Engineer: The target is a bacterial pseudouridine synthase: MEERLQKILSQAGIASRREAERMITDGRVAVNGKPVIELGAKADSSRDAITVDGKPVTVDEKRVYILLNKPVGYVTTLKDPEGRPIVTELLKGLGVRVFPVGRLDYNTEGLLLLTNDGEWANRLAHPRHEVDKEYLVRVRGTVAREQITRLEQGIELEDGKAAPARVSVTKQSDNNTWVSITIHEGRYRQVRRMCEAVSLSVVRLRRVRYGALSMGDLKIGAYRHLTSGEVAALSDGKIGARGGAPRRRGPSAPPRKG

The starting nanobody, numbered sequentially along its chain, is: QGQLVESGGGLVQPGGSLRLSCADAGDTSRTLYKAWYRQAPGKERELVARITPLGIIHYADFVKGRFTISRDNAKSTLYLQMNSLKPEDTAMYYCARTTLGPGDGDETYWGQGTRVTVSA

Predicted structure:
Amino acid sequence: MEERLQKILSQAGIASRREAERMITDGRVAVNGKPVIELGAKADSSRDAITVDGKPVTVDEKRVYILLNKPVGYVTTLKDPEGRPIVTELLKGLGVRVFPVGRLDYNTEGLLLLTNDGEWANRLAHPRHEVDKEYLVRVRGTVAREQITRLEQGIELEDGKAAPARVSVTKQSDNNTWVSITIHEGRYRQVRRMCEAVSLSVVRLRRVRYGALSMGDLKIGAYRHLTSGEVAALSDGKIGARGGAPRRRGPSAPPRKG
Amino acid sequence: QGQLVESGGGLVQPGGSLRLSCADAGDTSRTLYKAWYRQAPGKERELVARITPLGIIHYADFVKGRFTISRDNAKSTLYLQMNSLKPEDTAMYYCARTTLGPGDGDETYWGQGTRVTVSA
Repeated sequence: MEERLQKILSQAGIASRREAERMITDGRVAVNGKPVIELGAKADSSRDAITVDGKPVTVDEKRVYILLNKPVGYVTTLKDPEGRPIVTELLKGLGVRVFPVGRLDYNTEGLLLLTNDGEWANRLAHPRHEVDKEYLVRVRGTVAREQITRLEQGIELEDGKAAPARVSVTKQSDNNTWVSITIHEGRYRQVRRMCEAVSLSVVRLRRVRYGALSMGDLKIGAYRHLTSGEVAALSDGKIGARGGAPRRRGPSAPPRKG
Repeated sequence: QGQLVESGGGLVQPGGSLRLSCADAGDTSRTLYKAWYRQAPGKERELVARITPLGIIHYADFVKGRFTISRDNAKSTLYLQMNSLKPEDTAMYYCARTTLGPGDGDETYWGQGTRVTVSA
């Protein structure tokens, strides 16, 4: 079956589709010994000899799906020009190249997915993938009821009003409050900006749930393979997206400008 | 404190070795990683090696197995063992600690540097 060359390279775990497009336009990809620079070119990975920089490419028939408990201070990237720690350095012993699904901020910890399955990753990272994501937030001091209410109703952010969220206090002490916040959006630093908007000082932020998937006993910096059931449940996003506060009837989704 | 103090630099001939040390009294649970950087005259500062609290190490490509970063947590000391030194390794070597800062950023603390000269 013929497929676009950049799709084949992504399925083989060589690069993201965007990176593969650059490889093609840079003349680094050859099909049957002939360089191909045209985006949209197709090949059959079962019949054609595909190389990148002279090295053969094969589609990895075995897909891997990884859950990582990301520590603070690791960048969600495959390469950091500044030489900071990156998330894939934590995947010792894996033996295959993977890339992250979505991202967690440098100073955010917890549940991060990685895979070599580009189609699965694209489905999960797509903005229309409205799966619930639960965060545990430690804030300094106490949290007032009105702050909780504002977070639940959807707080105004610079890039538009946040969708309603499920919010509850899970623990409180004299100096700190632990708050569970569940959202289905994935905007830039969304939970942090929500907390800032209601004057909460975030001390620690950890993603603990992605749909039905939870961190469990996985220690910080460790990873595990997802089960086949977990993989299937996550890719069927509408089934795993629901939870918490009732959905509000909003305007039809015009693009919001940031 | 937030002070880092490097030592162990000096003048060596090509092929020689030096061991750099960095005393870091300000190391805390908020430390994200520690590193050695170098800056040759007229050039930008560049990463040589870094190590995270989990022991994850990265070396710059130019190191090519010649240098080894290590640490002794009991002494709060970071080391850089430099072997097979070349004239192009001549630079001021800096120890650095990057920590989680206030808000959403990080902060890097720098030592004063120790000079390494490899004379041809």

Analyst: All structures and binding outcomes here are predictions, with no affinity measurements behind them.

Engineer: What do Arg50Ile and Asp104Asn do to the nanobody?

Analyst: Arg50, in CDR2, forms a salt bridge with target Glu89, hydrogen-bonds to the Gly83 backbone and rests against Pro85. Asp104, in CDR3, pairs with target Arg189. The design scores far below the starting parent. It has no reliable pose, but removing both charges plausibly costs both salt bridges.

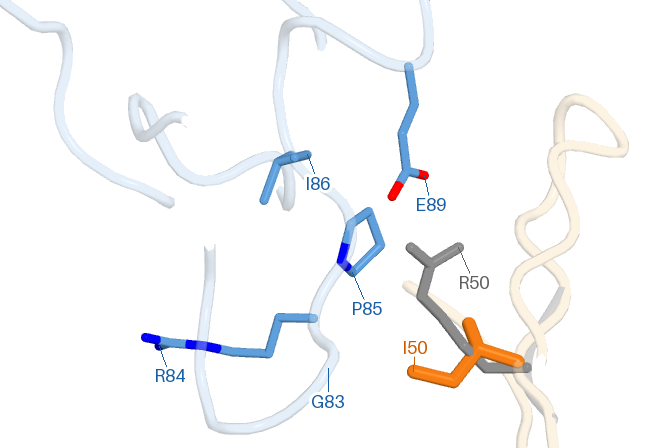
Arg50Ile is overlaid on the parent's pose, with the old side chain gray, the new one orange and target residues, including Gly83, Pro85 and Glu89, blue. Here and below, any dashes link polar atoms that lie close in one sampled model; the description keeps to bonds found in a majority of the models.

Engineer: What about Leu32Asn with Arg50Lys?

Analyst: Leu32, in CDR1, contacts target Val72, Gly73 and Tyr106, while Arg50 spans target Gly83 and Glu89. This is a far poorer predicted binder than the parent, and its placement is uncertain. Lysine keeps the charge but may not reproduce arginine's hydrogen bonds, and polar asparagine may suit leucine's patch poorly.

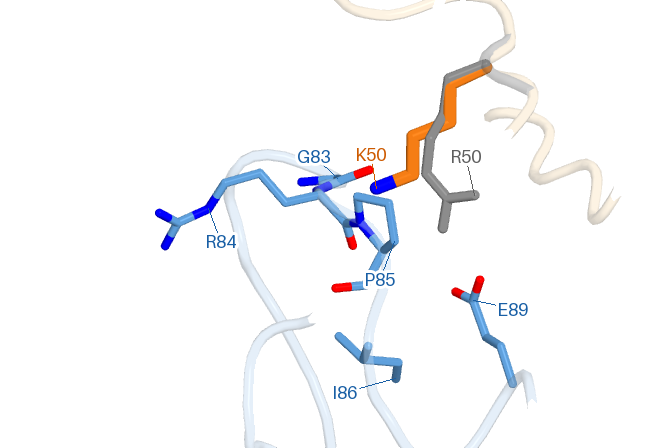
Arg50Lys is laid onto the parent's pose near target Gly83 and Glu89.

Engineer: And Gly105Ser with Asp106Ser, in CDR3?

Analyst: Gly105 has no lasting target contact, while binder Asp106 lies against target Tyr106 and hydrogen-bonds to it. The design scores above the parent, so both mutations carry forward. Ser105 makes no consistent contact and Ser106 only grazes target Tyr106, which leaves the gain unexplained.

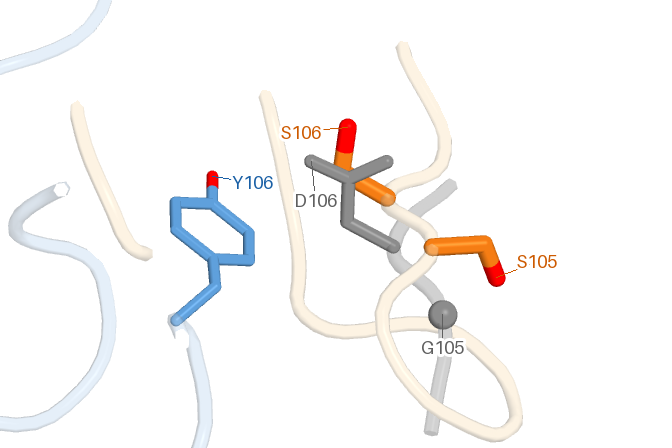
Gly105Ser and Asp106Ser are shown with target Tyr106.

Engineer: How do Tyr33Thr and Arg50Gln fare?

Analyst: Tyr33, in CDR1, leans on target Arg84 and Pro85. Arg50 keeps its earlier contacts and now also bonds to the target's Arg84 backbone. The pair scores far below the parent, with no dependable pose. Glutamine cannot form the salt bridge and threonine offers less surface than a ring, so either could be responsible.

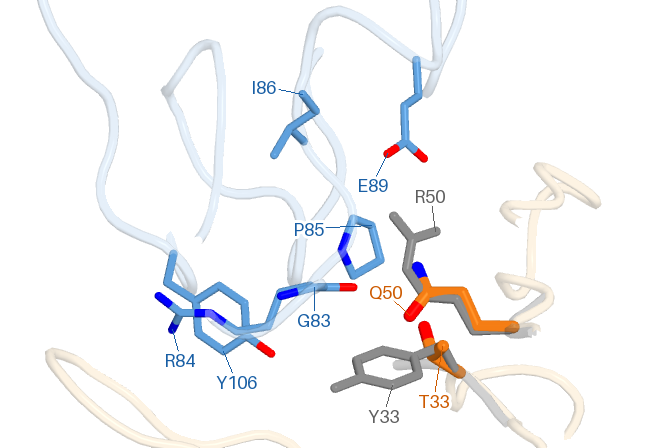
Tyr33Thr and Arg50Gln are overlaid on the parent's pose beside target Arg84, Pro85 and Glu89.

Engineer: What happens with Ile56Val and Ser105Gly?

Analyst: Ile56, in CDR2, touches target Glu89 and Leu90, whereas Ser105 has no regular partner. The design scores about level with the parent, which stays. Val56 reaches only target Glu89, suggesting that the Leu90 contact and the serine at binder position 105 both matter little.

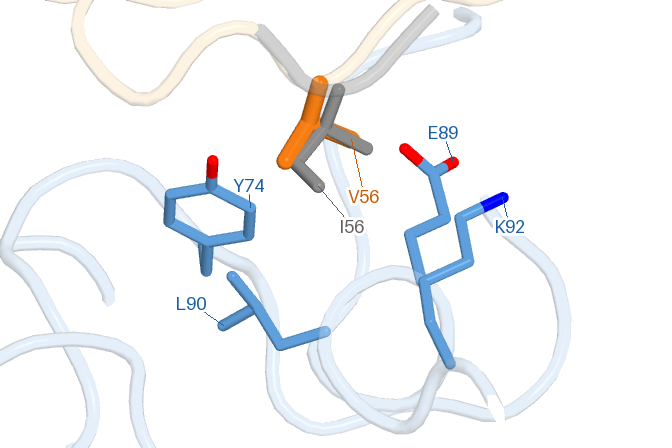
Ile56Val appears with target Glu89 and Leu90.

Engineer: What of Leu32Val with Thr98Val?

Analyst: Leu32 meets target Val72, Gly73 and Tyr106, and Thr98, in CDR3, has no persistent contact. The result is a better predicted binder and becomes the parent. Val32 retains only target Gly73, Val98 brushes target Tyr106, and binder Asp104 gains contact with that same tyrosine. The loops may settle more favorably, though neither mutation can be credited alone.

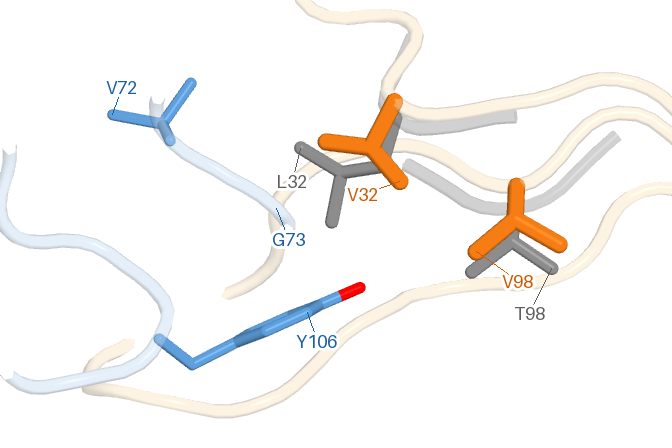
Leu32Val and Thr98Val are shown with target Val72, Gly73 and Tyr106.

Engineer: How does that parent respond to Arg50Val and Val98Leu?

Analyst: Arg50 holds target Glu89 and the Gly83 and Arg84 backbone, while Val98 lightly touches target Tyr106. This design scores far below the parent. Its contacts are uncertain, but valine cannot supply arginine's polar bonds, which probably matters whatever Leu98 contributes.

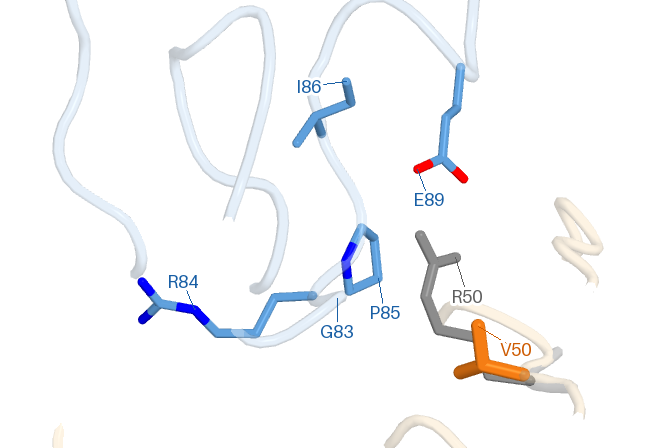
Arg50Val is superimposed on the parent's pose near target Gly83, Arg84 and Glu89.

Engineer: And Thr52Ile with Leu100Arg?

Analyst: Thr52, in CDR2, hydrogen-bonds to target Tyr74 and nestles against it and Pro85. Leu100, in CDR3, contacts target Val72 and Asn107. Together the mutations give a far poorer predicted binder, without a trustworthy pose. Isoleucine lacks threonine's hydroxyl, and arginine brings bulk and charge toward a partly nonpolar spot; either might hurt.

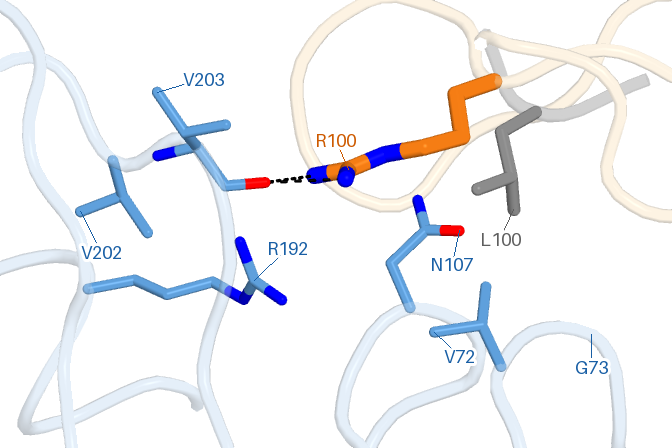
Leu100Arg is shown with target Val72, Asn107 and Arg192.

Engineer: What comes of Tyr33Leu with Arg50Lys?

Analyst: Both original residues rest on target Pro85, with Arg50 also bonding to the neighboring backbone and Glu89. The design falls far below the parent and cannot be placed with confidence. Lysine's recurrence suggests that positive charge alone is insufficient, although losing the aromatic ring could also contribute.

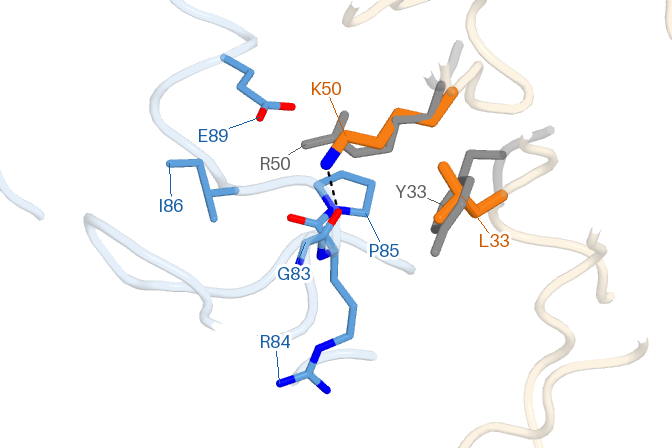
Tyr33Leu and Arg50Lys appear with target Arg84, Pro85 and Glu89.

Engineer: What about Ile56Val with Leu100Pro?

Analyst: Ile56 lies against target Glu89 and Leu90, and Leu100 against target Val72 and Asn107. Predicted binding is about unchanged, and the parent is kept. Val56 again retains only Glu89, and Pro100 just skims leucine's partners. Binder Leu54 loses target Pro71, and binder Asp104 loses its salt bridge to Arg189, while framework Leu47 gains target Gly83. That salt bridge may therefore be dispensable, or its loss offset.

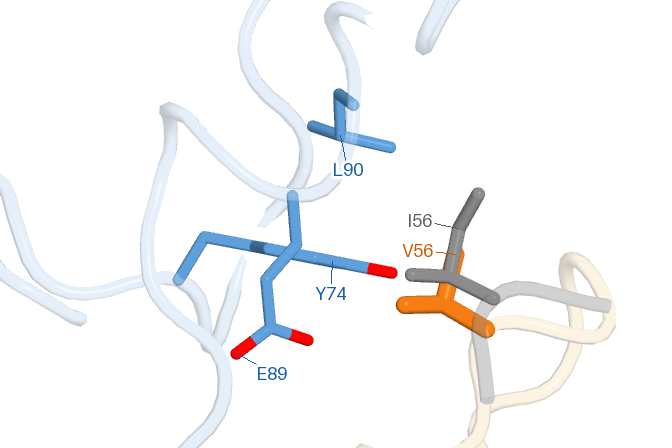
Ile56Val is drawn with target Tyr74, Glu89 and Leu90.

Engineer: How about Arg50Thr and Ile56Met?

Analyst: Both parent residues meet target Glu89, Arg50 through charge and Ile56 through packing. This is a far poorer predicted binder, with no well-defined pose. Threonine is presumably too short to bridge glutamate and backbone, besides being neutral. Methionine's share cannot be separated.

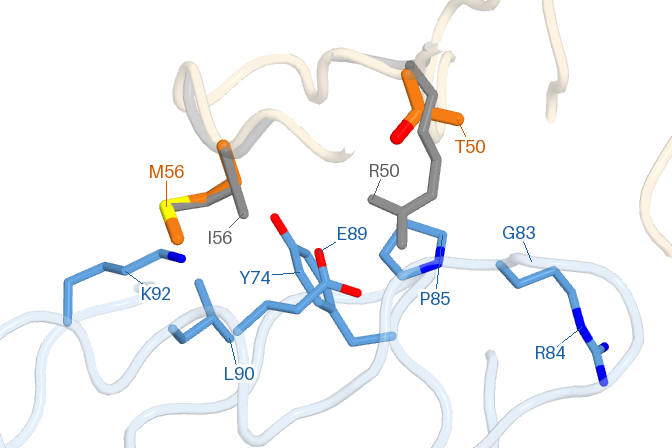
Arg50Thr and Ile56Met are laid onto the parent's pose near target Pro85, Glu89 and Leu90.

Engineer: And Arg50Ile paired with Ser105Ile?

Analyst: Arg50 links target Gly83, Arg84 and Glu89, while Ser105 in this parent faintly contacts target Tyr106. The design scores far below the parent. No convincing pose emerges, but losing arginine's polar network seems the likelier cause, given the other replacements there.

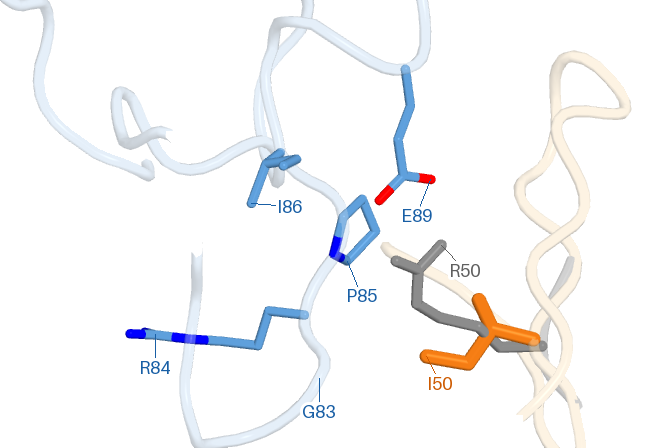
Arg50Ile is overlaid on the parent's pose beside target Gly83, Arg84 and Glu89.

Engineer: What do Thr52Glu and Ser105Thr give?

Analyst: Thr52 sits against target Tyr74 and Pro85, and Ser105 at the edge of target Tyr106. The mutations yield a far poorer predicted binder whose position is unresolved. Glutamate may be too long and too charged for threonine's site, although it is not the only change.

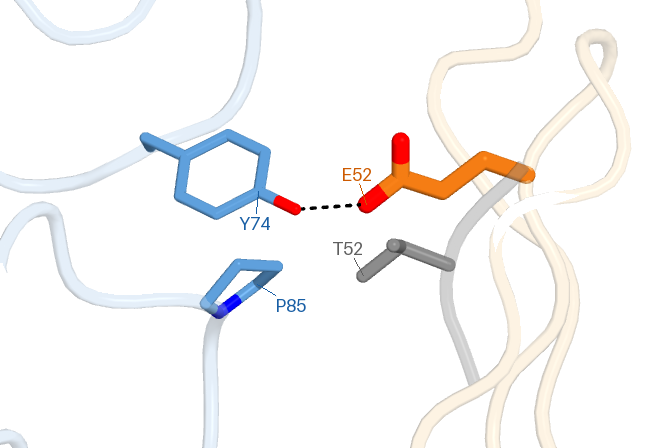
Thr52Glu is shown with target Tyr74 and Pro85.

Engineer: And Thr52Met with Ser106Trp?

Analyst: Thr52 supplies the hydrogen bond to target Tyr74, while binder Ser106 grazes target Tyr106. The design scores far below the parent. Met52 contacts target Gly73, Tyr74 and Pro85 without that bond, and Trp106 contacts target Arg84, Pro85 and Tyr106. The nanobody shifts, its Arg50 loses both backbone hydrogen bonds, and its Leu54 leaves target Pro71. The added bulk probably displaces more valuable interactions than it creates.

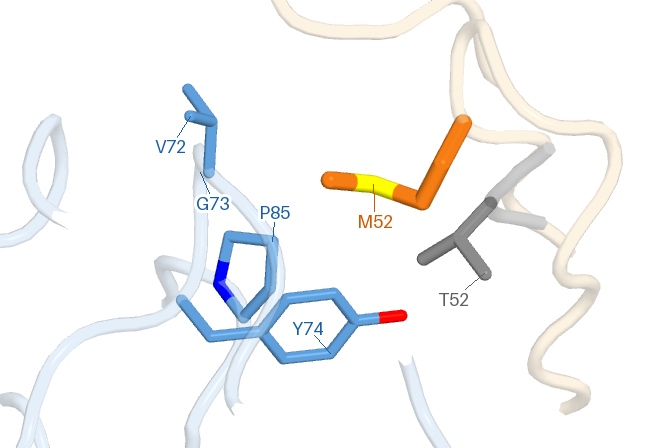
Thr52Met appears with target Gly73, Tyr74 and Pro85.

Engineer: Which design is best overall?

Analyst: The one carrying Leu32Val, Thr98Val, Gly105Ser and Asp106Ser scores far above the start, with moderate confidence in its predicted interface: QGQLVESGGGLVQPGGSLRLSCADAGDTSRTVYKAWYRQAPGKERELVARITPLGIIHYADFVKGRFTISRDNAKSTLYLQMNSLKPEDTAMYYCARVTLGPGDSSETYWGQGTRVTVSA

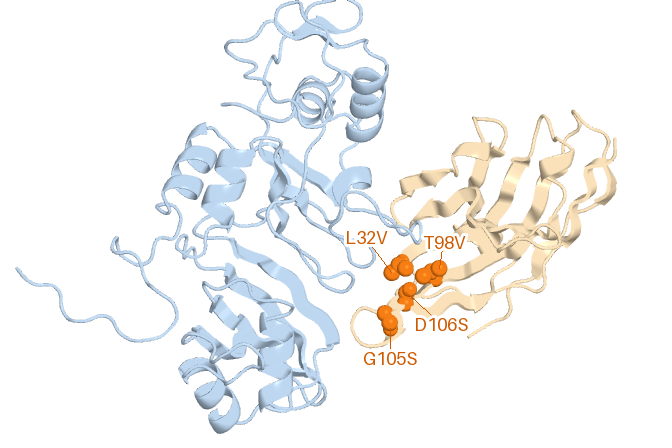
The whole complex shows the target in pale blue and the binder in pale orange, with side chains that differ from the start as orange spheres.

Engineer: What does this target want from a binder?

Analyst: The predictions favor a CDR2 with arginine at 50, joining target Glu89 to the Gly83 and Arg84 backbone, and small, hydroxyl-bearing threonine at 52 against target Tyr74. Every design replacing either scores far lower, though always alongside another mutation.

Around them, the favored binder sets aromatic Tyr33 on target Pro85, compact Val32 on Gly73 and Leu54 on Pro71. Its CDR3 has Val98 and serines at 105 and 106, with Gly103 and Asp104 hydrogen-bonding to target Asn107. Binder positions 56 and 100 appear to tolerate smaller nonpolar residues. The predictions argue against treating lysine as a substitute for Arg50, enlarging Thr52, or adding bulk that pulls Arg50 off the target's backbone.